# Exploring a nanobody interface with a DUF3291 protein

The target is a DUF3291 domain-containing protein from an Acidobacteriota bacterium: MPKPNKWKFFKDADEAREYVVLLSYLPLKKFRTIPKFLRATSKIEKQLSESQGLIGYSLHAELLKKKFWTLSVWEDRKSLGAFVSHLPHRQTMIDLAYAMSQTKFTDWAVKGSDVPPDWDGAKRHMASE

The starting binder is a 117-residue nanobody: QVQLQESGGGLVEAGGSLRLSCLGSGLISSLNAVGWFRQAPGKEREFVASIFIDDGSTNYADSVKGRFTISRDNAKNTVYLQMSSLKPEDTAVYYCAGLKKGMQFVWGQGTQVTVSS

The two are predicted to dock like this:
């Protein structure tokens, strides 16, 4: 099983400050759509690197299970909302809707002392919802 | 909860027009976006058109630009796909899909469009 990618950080977290975490779960129906999904992911990574308010992110691909995960940390919900609602992300979700099974997205608040959130804890948080 | 139901499919001659409807059982205004997709026999389901609920912005697949128009009627809780200059290669099952807040999808059951020469 491949491990999650190393975190990419753009800003340091202030230990006392509160931040917003988003966990995205994107399962694909078929292996043959993986190349298209990965190309879209590259465009989304560029969008992430240019997004105001992003603290950092980490990607996790379970290729043999066709499961793709993104964990990201944001200064506030406004910054997260701007990323989600702008191109290319907003159209990419529509473009790939046919290729995905049941997707799931959850967000929650964390203290800066808990940044970066650990992957196992984040997946447990999504599962408990 | 929003459920989606397509209607308006049928047989139409090449060069003709057809309007598909996507009716919501819950408010379509609760969705982030509505899109149309199609699947021809033996092919992957492909994107056709989308409309974002917040600002009304639209997007189209290159193969249908200039021929198809997506629009929305809030009073009727319906999204339309107006198809013009239809070609035999437009023959497919057309699906309506809604992007819910939280990026989950809801799909309609599909409506058949057949374009004859």
């Amino acid at each position: 099983m491949p491990k999650p990618n190393k975190w990419k950080f753009f800003k340091d977290a202030d230990e006392a400050r509160e931040y917003v975490v988003l966990l995205s779960y994107l399962p694909l129906k078929k292996f043959r759509t993986i190349p298209k999904f990965l190309r879209a992911t590259s465009k989304i990574e560029k969008q992430l690197s240019e997004s105001q308010g992003l603290i950092g992110y980490s990607l996790h691909a379970e290729l043999l299970k066709k499961k793709f995960w993104t964990l990201s940390v944001w200064e506030d919900r406004k910054s997260l909302g701007a990323f989600v609602s702008h191109l290319p992300h907003r159209q990419t979700m529509i473009d790939l809707a046919y290729a995905m099974s049941q997707t799931k997205f959850t967000d929650w608040a964390v203290k800066g002392s808990d940044v970066p959130p650990d992957w196992d804890g984040a997946k447990r948080h999504m599962a408990s919802e | 909860q929003v459920q989606l139901q397509e209607s308006g499919g049928g047989l139409v001659e090449a060069g003709g027009s057809l309007r598909l409807s996507c009716l919501g059982s819950g408010l379509i205004s609760s969705l982030n976006a509505v899109g149309w997709f199609r699947q021809a026999p033996g092919k992957e389901r492909e994107f056709v058109a989308s409309i974002f609920i917040d600002d009304g912005s639209t997007n189209y697949a290159d193969s249908v630009k200039g021929r198809f128009t997506i629009s929305r009627d809030n009073a009727k809780n319906t999204v339309y796909l107006q198809m013009s200059s239809l070609k035999p290669e437009d023959t497919a099952v057309y699906y309506c899909a809604g992007l819910k807040k939280g990026m989950q999808f809801v799909w309609g059951q599909g409506t058949q469009v057949t374009v004859s020469s």

The site spans the target's helical residues L80, G81, V84, S85, R90, Q91, M93, I94, A97 and Y98, strand residues L22, F105 and D107, and loop residue K29. Numbering runs sequentially along each chain, without an antibody scheme.

Every structure and outcome here is a computer prediction, with no laboratory measurement behind it. The starting nanobody, our first running best, has no reliably modelled position on the target.

## Mutant 1

Replacing L with M at position 99 and K with R at position 101 appears to improve predicted binding. The binder now settles into a defined pose, with M99 in CDR3 resting on the target's I94, while R101 finds no lasting partner. Flexible, oily methionine plausibly suits isoleucine, though neither replacement is tested alone. Both are carried forward.

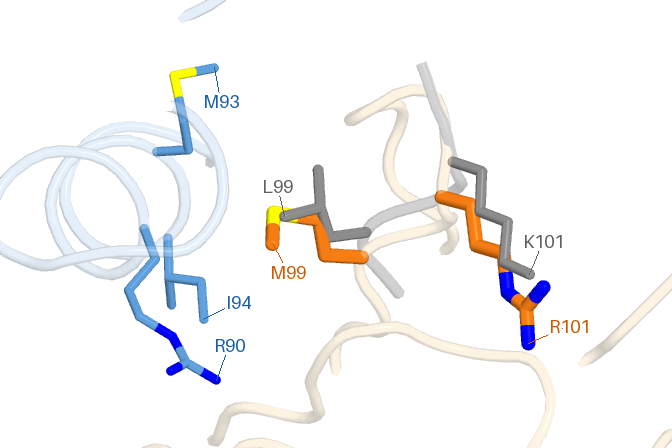
L to M at position 99 and K to R at position 101 near target R90, M93 and I94, with old side chains gray, new ones orange and target residues blue. Here and below, any dashes link polar atoms that lie close in one sampled model; the description keeps to bonds found in a majority of the models.

## Mutant 2

With N to Y at position 32, A to G at 33, I to S at 53 and M to F at 103, the binder's predicted hold loosens. The pose becomes uncertain. Previously, A33 lay against target I94, and M103 nestled among target V84, H89, M93 and F105, its backbone hydrogen-bonding to T103. N32 and I53 had no regular contacts. A rigid ring may fit poorly where methionine could bend, but the cause is not isolated.

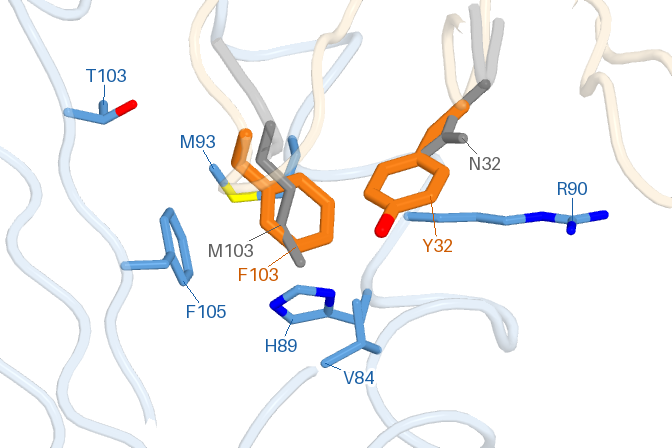
M to F at position 103 and N to Y at position 32, with target V84, H89, R90, M93, T103 and F105.

## Mutant 3

Changing F to M at position 52, G to I at 102, M to L at 103 and F to L at 105 is expected to weaken binding greatly. No dependable pose remains. The binder's F52 had covered target R90 and Q91, and its F105 had covered M93, I94 and A97. Losing both rings, while altering the well-packed M103 and peripheral G102, suggests that hydrophobicity cannot substitute for shape.

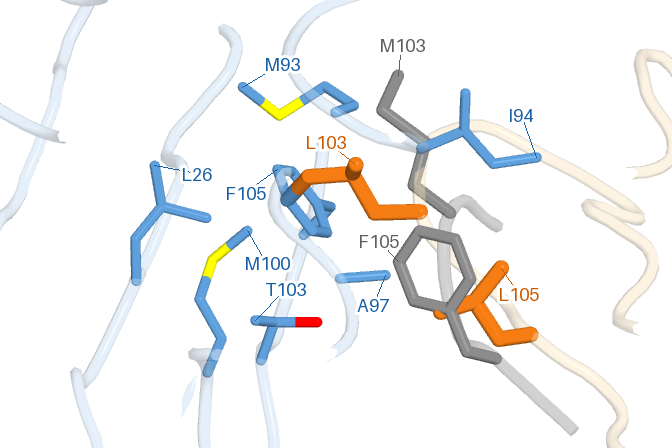
M to L at position 103 and F to L at position 105, with target L26, M93, I94, A97, M100, T103 and F105.

## Mutant 4

The predicted affinity conferred by A to S at position 33, S to E at 50, D to Y at 55 and F to Y at 105 trails far behind the running best. Again the binder cannot be placed reliably. The replacements remove D55's salt bridge to target R90, alter S50, which hydrogen-bonded to Q91, and add hydroxyls where A33 and F105 met the oily patch around target I94. Any of these could contribute.

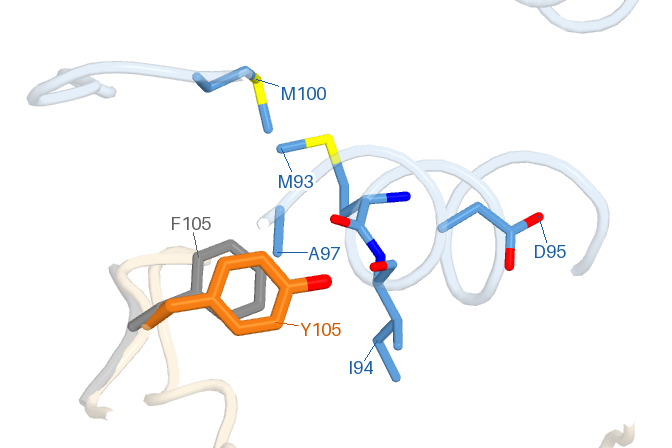
F to Y at position 105, laid onto the earlier design's pose, with target M93, I94, D95, A97 and M100.

## Mutant 5

F to Y at position 52 seems to diminish predicted affinity. The CDR2 phenylalanine sat against target R90 and Q91, whereas tyrosine leaves the pose unresolved. Its added hydroxyl may be hard to accommodate in this particular arrangement.

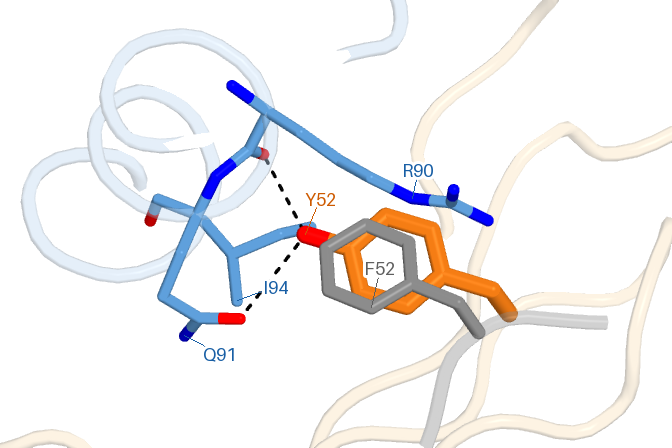
F to Y at position 52, with target R90, Q91 and I94.

## Mutant 6

Basically, D to E at position 54 leaves predicted binding where it was. D54 formed a salt bridge with target R90, while the longer E54 only grazes S85. The binder's S57 gains a hydrogen bond to R90, perhaps compensating. The running best keeps D54.

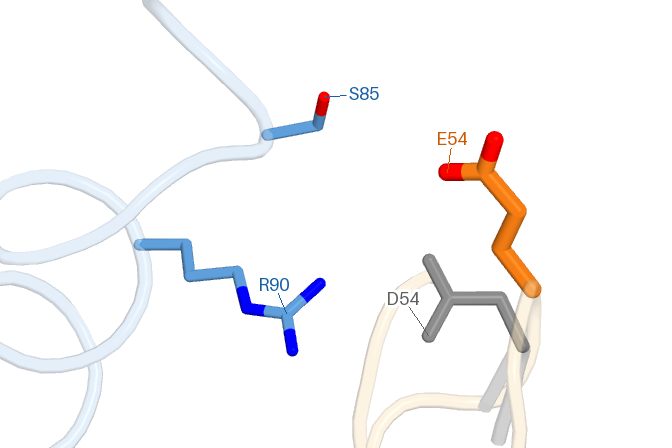
D to E at position 54, with target S85 and R90.

## Mutant 7

Together, N to Y at position 32, G to T at 102, M to G at 103 and Q to G at 104 appear to improve predicted binding. The pose shifts. Unlike N32, CDR1's Y32 lies across target V84, S85 and R90, and T102 extends a light contact with target F105 to L22 and D107. The new glycines only skim the surface, giving up M103's packing and the hydrogen bonds to target T103.

Elsewhere, binder S57 and N59 gain hydrogen bonds to R90 and Q91, respectively, while A33 leaves I94, R45 leaves Y98 and S50 loses its bond to Q91. A slimmer CDR3 may allow a better seating, but the credit belongs to the set, which becomes the running best.

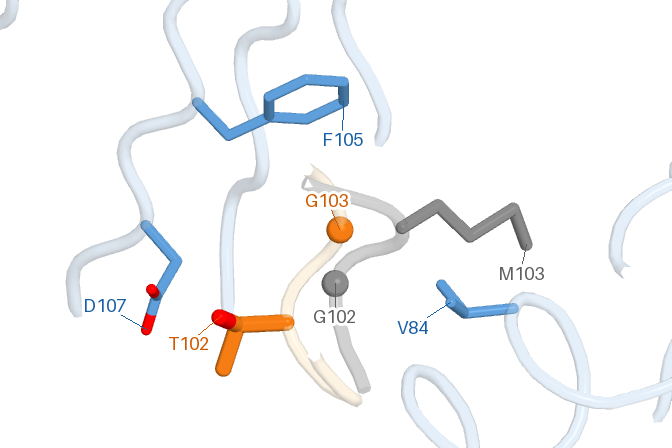
M to G at position 103 and G to T at position 102, with the old binder laid onto the new pose beside target V84, F105 and D107.

## Mutant 8

With A to G at position 33, the modelled hold tightens greatly. Neither residue keeps a contact with the target, and binder F105 even loses its packing on A97, so the contacts don't explain the gain. Glycine may let the backbone beside Y32 relax. This replacement is kept, although it and Y32 both belonged to the unsuccessful mutant 2.

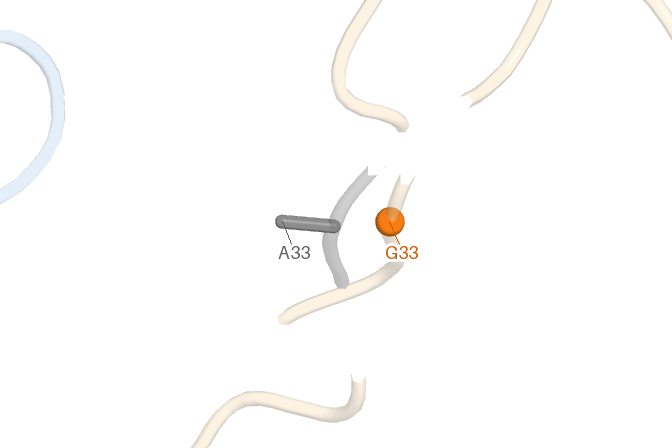
A to G at position 33, with no target residue close enough to be drawn.

## Mutant 9

G to Q at position 104 is expected to weaken binding sharply. Glycine brushed target M93 and F105, whereas glutamine brushes Q102 and T103 in a shifted pose. Binder T102 loses its packing on D107. New contacts do not make up the difference: binder E44 pairs with target R32, R45 rests on Y98 and S50 hydrogen-bonds to Q91. The loop probably needs glycine's small size or backbone freedom here.

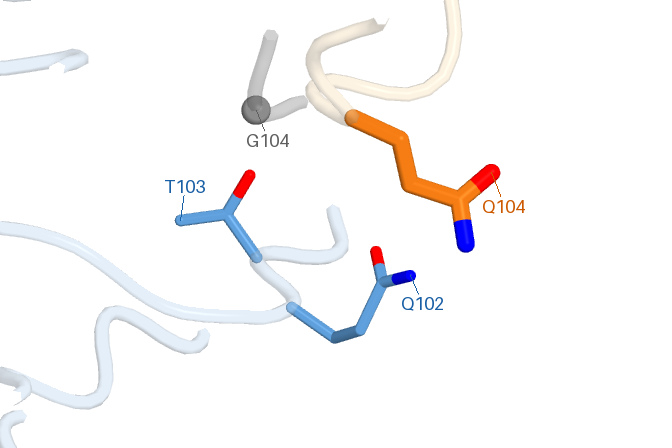
G to Q at position 104, with the old binder laid onto the new pose beside target Q102 and T103.

## Mutant 10

With Y to N at position 32, V to M at 34, R to K at 101 and T to S at 102, predicted affinity falls far short of the running best. The pose dissolves into uncertainty. V34 had no stable contact, and R101 only grazed target L80, G81 and V84. Likelier causes are losing Y32's ring from V84, S85 and R90, and trimming T102, which sat against D107.

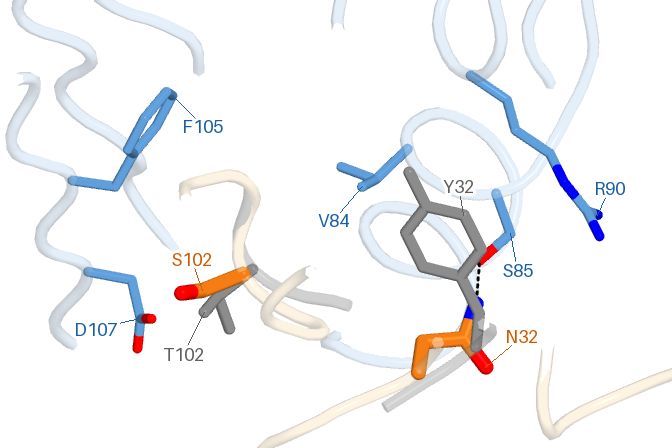
T to S at position 102 and Y to N at position 32, with target V84, S85, R90, F105 and D107.

## Mutant 11

F to Y at position 52, on the present running best, seems to leave predicted affinity intact. Phenylalanine rested on target R90 and I94, and tyrosine retains only R90. The same replacement hurt in mutant 5, so room for the hydroxyl apparently depends on the pose and surrounding sequence. F52 stays.

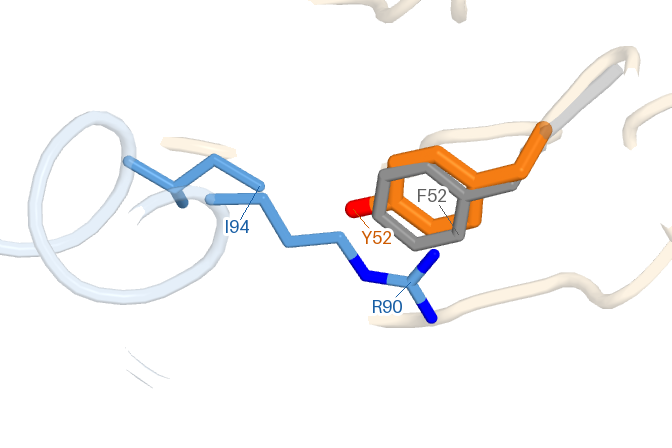
F to Y at position 52, with target R90 and I94.

## Mutant 12

Basically, S to G at position 50 with G to Y at 103 pushes predicted binding steeply downward. Position 50 loses a faint contact with target I94. Where G103 skimmed target V84 and F105, tyrosine presses on both, plus L22 and H89, and hydrogen-bonds to H89. Yet binder T102 comes off D107, suggesting that the ring displaces its neighbor.

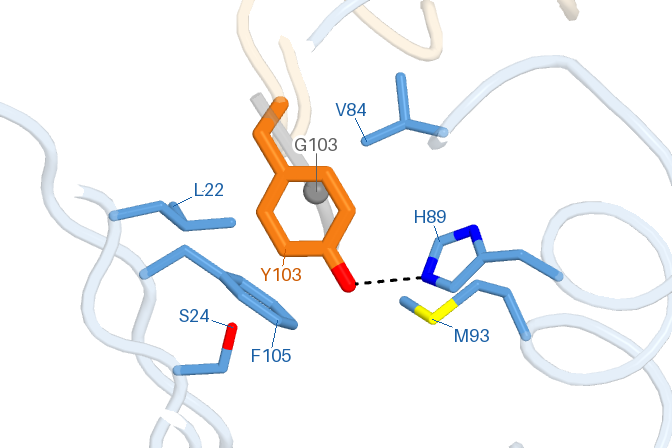
G to Y at position 103, with target L22, S24, V84, H89, M93 and F105.

## Mutant 13

Combining Y to W at position 32, K to R at 100, R to A at 101 and F to Y at 105 appears to impair predicted binding severely. W32 keeps tyrosine's partners and adds target M93. R100 extends a light touch on V84 to target F105 and D107, while A101 grazes the same residues as R101. Y105 stays on M93 and hydrogen-bonds to its backbone. Binder E44 also meets target K29, and D54 forms a salt bridge with R90. These richer contacts leave the drop unexplained.

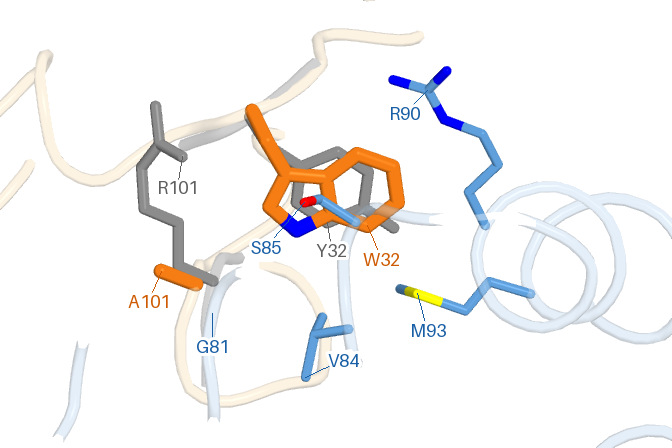
Y to W at position 32 and R to A at position 101, with target G81, V84, S85, R90 and M93.

## Mutant 14

Given Y to L at position 32 and G to F at 103, the predicted hold loosens markedly. Leucine keeps target V84 and S85 but misses R90, while F103 lodges against target L22, L80, V84 and F105. The pose shifts, breaking binder N59's bond to Q91 and T102's contact with D107. Binder F52 gains Q91, and the E44 and R45 contacts of mutant 9 return. A ring at 103 may again be unseating the loop, though L32 could share responsibility.

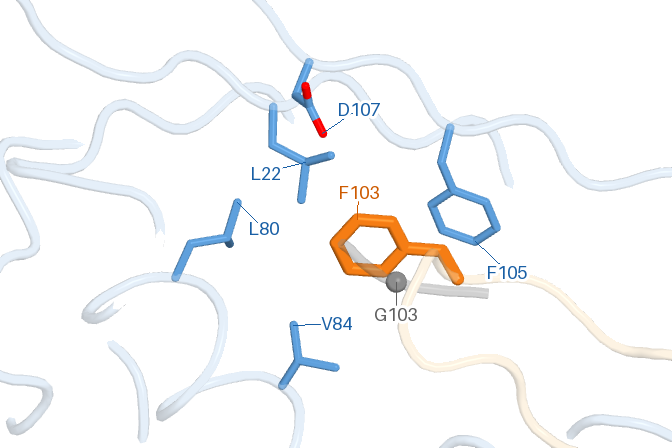
G to F at position 103, with target L22, L80, V84, F105 and D107.

## Mutant 15

S to D at position 57 with G to N at 103 is expected to leave binding about as is. D57 turns a glancing contact with target R90 into a salt bridge. N103 sits more firmly than glycine on target V84 and F105, and hydrogen-bonds to S24 and H89. A modest polar side chain apparently fits, although the cost of shedding water may offset the new bonds. Neither replacement is kept.

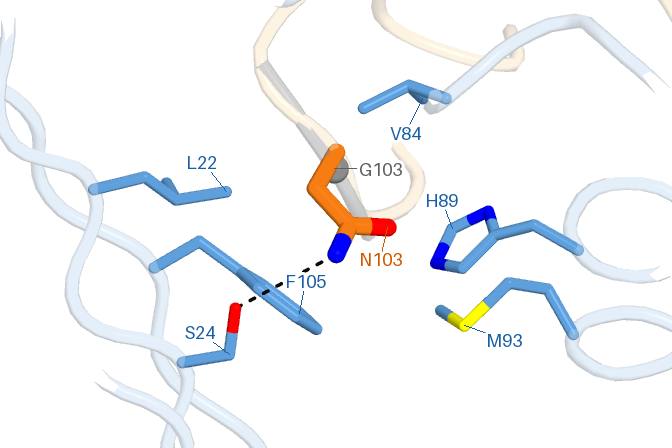
G to N at position 103, with target L22, S24, V84, H89, M93 and F105.

## Mutant 16

The predicted affinity conferred by F to Q at position 52, T to V at 102, G to L at 103 and F to L at 105 lags far behind the running best. No trustworthy pose emerges. The binder loses the rings that covered target R90, I94 and M93, loses threonine's hydroxyl beside the acidic D107, and gains bulk at 103. Each is a plausible contributor.

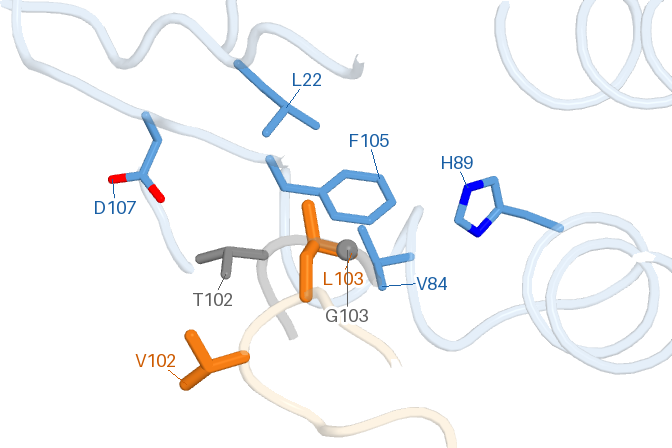
G to L at position 103 and T to V at position 102, with target L22, V84, H89, F105 and D107.

## The final design

The best design is mutant 8, which includes the replacements from mutants 1 and 7: QVQLQESGGGLVEAGGSLRLSCLGSGLISSLYGVGWFRQAPGKEREFVASIFIDDGSTNYADSVKGRFTISRDNAKNTVYLQMSSLKPEDTAVYYCAGMKRTGGFVWGQGTQVTVSS

It has a confidently modelled interface and is predicted to bind far better than the start.

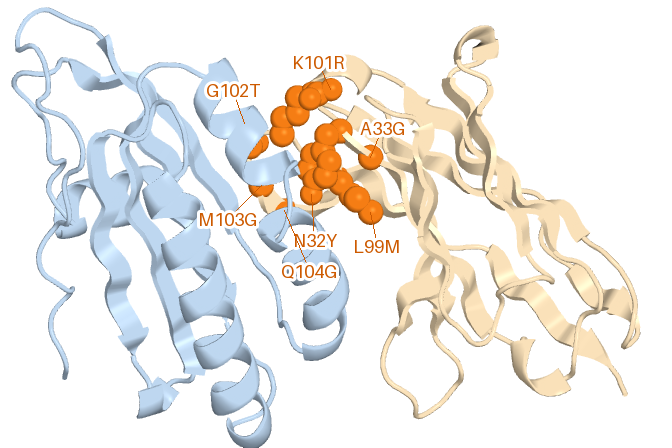
The final complex, with the target pale blue, the binder pale orange and side chains that differ from the start as orange spheres.

## What this target wants

The predictions favor hydrophobic and aromatic cover for the target's helices. Binder Y32 lies on V84, S85 and R90, and F52 on R90 and I94, with tyrosine tolerated at 52 in the final background. Binder M99 and framework F47 also meet I94, framework F37 meets A97, and binder F105 meets M93. Polar partners complete the site: binder N59 hydrogen-bonds to Q91, E44 forms a salt bridge with K29, and T102 rests on D107.

The predictions also favor glycine at binder positions 33 and 104, each supported by a single replacement, and glycine or possibly asparagine at 103. They argue against large hydrophobic residues at 103 in the final design, and against changes that pull T102 off D107. Removing the rings at 32, 52 or 105 also looks risky, though this is only tested alongside other replacements. Extra contacts alone do not improve predicted binding, and this target seems to prefer a compact CDR3 that lets the rest of the nanobody settle into place.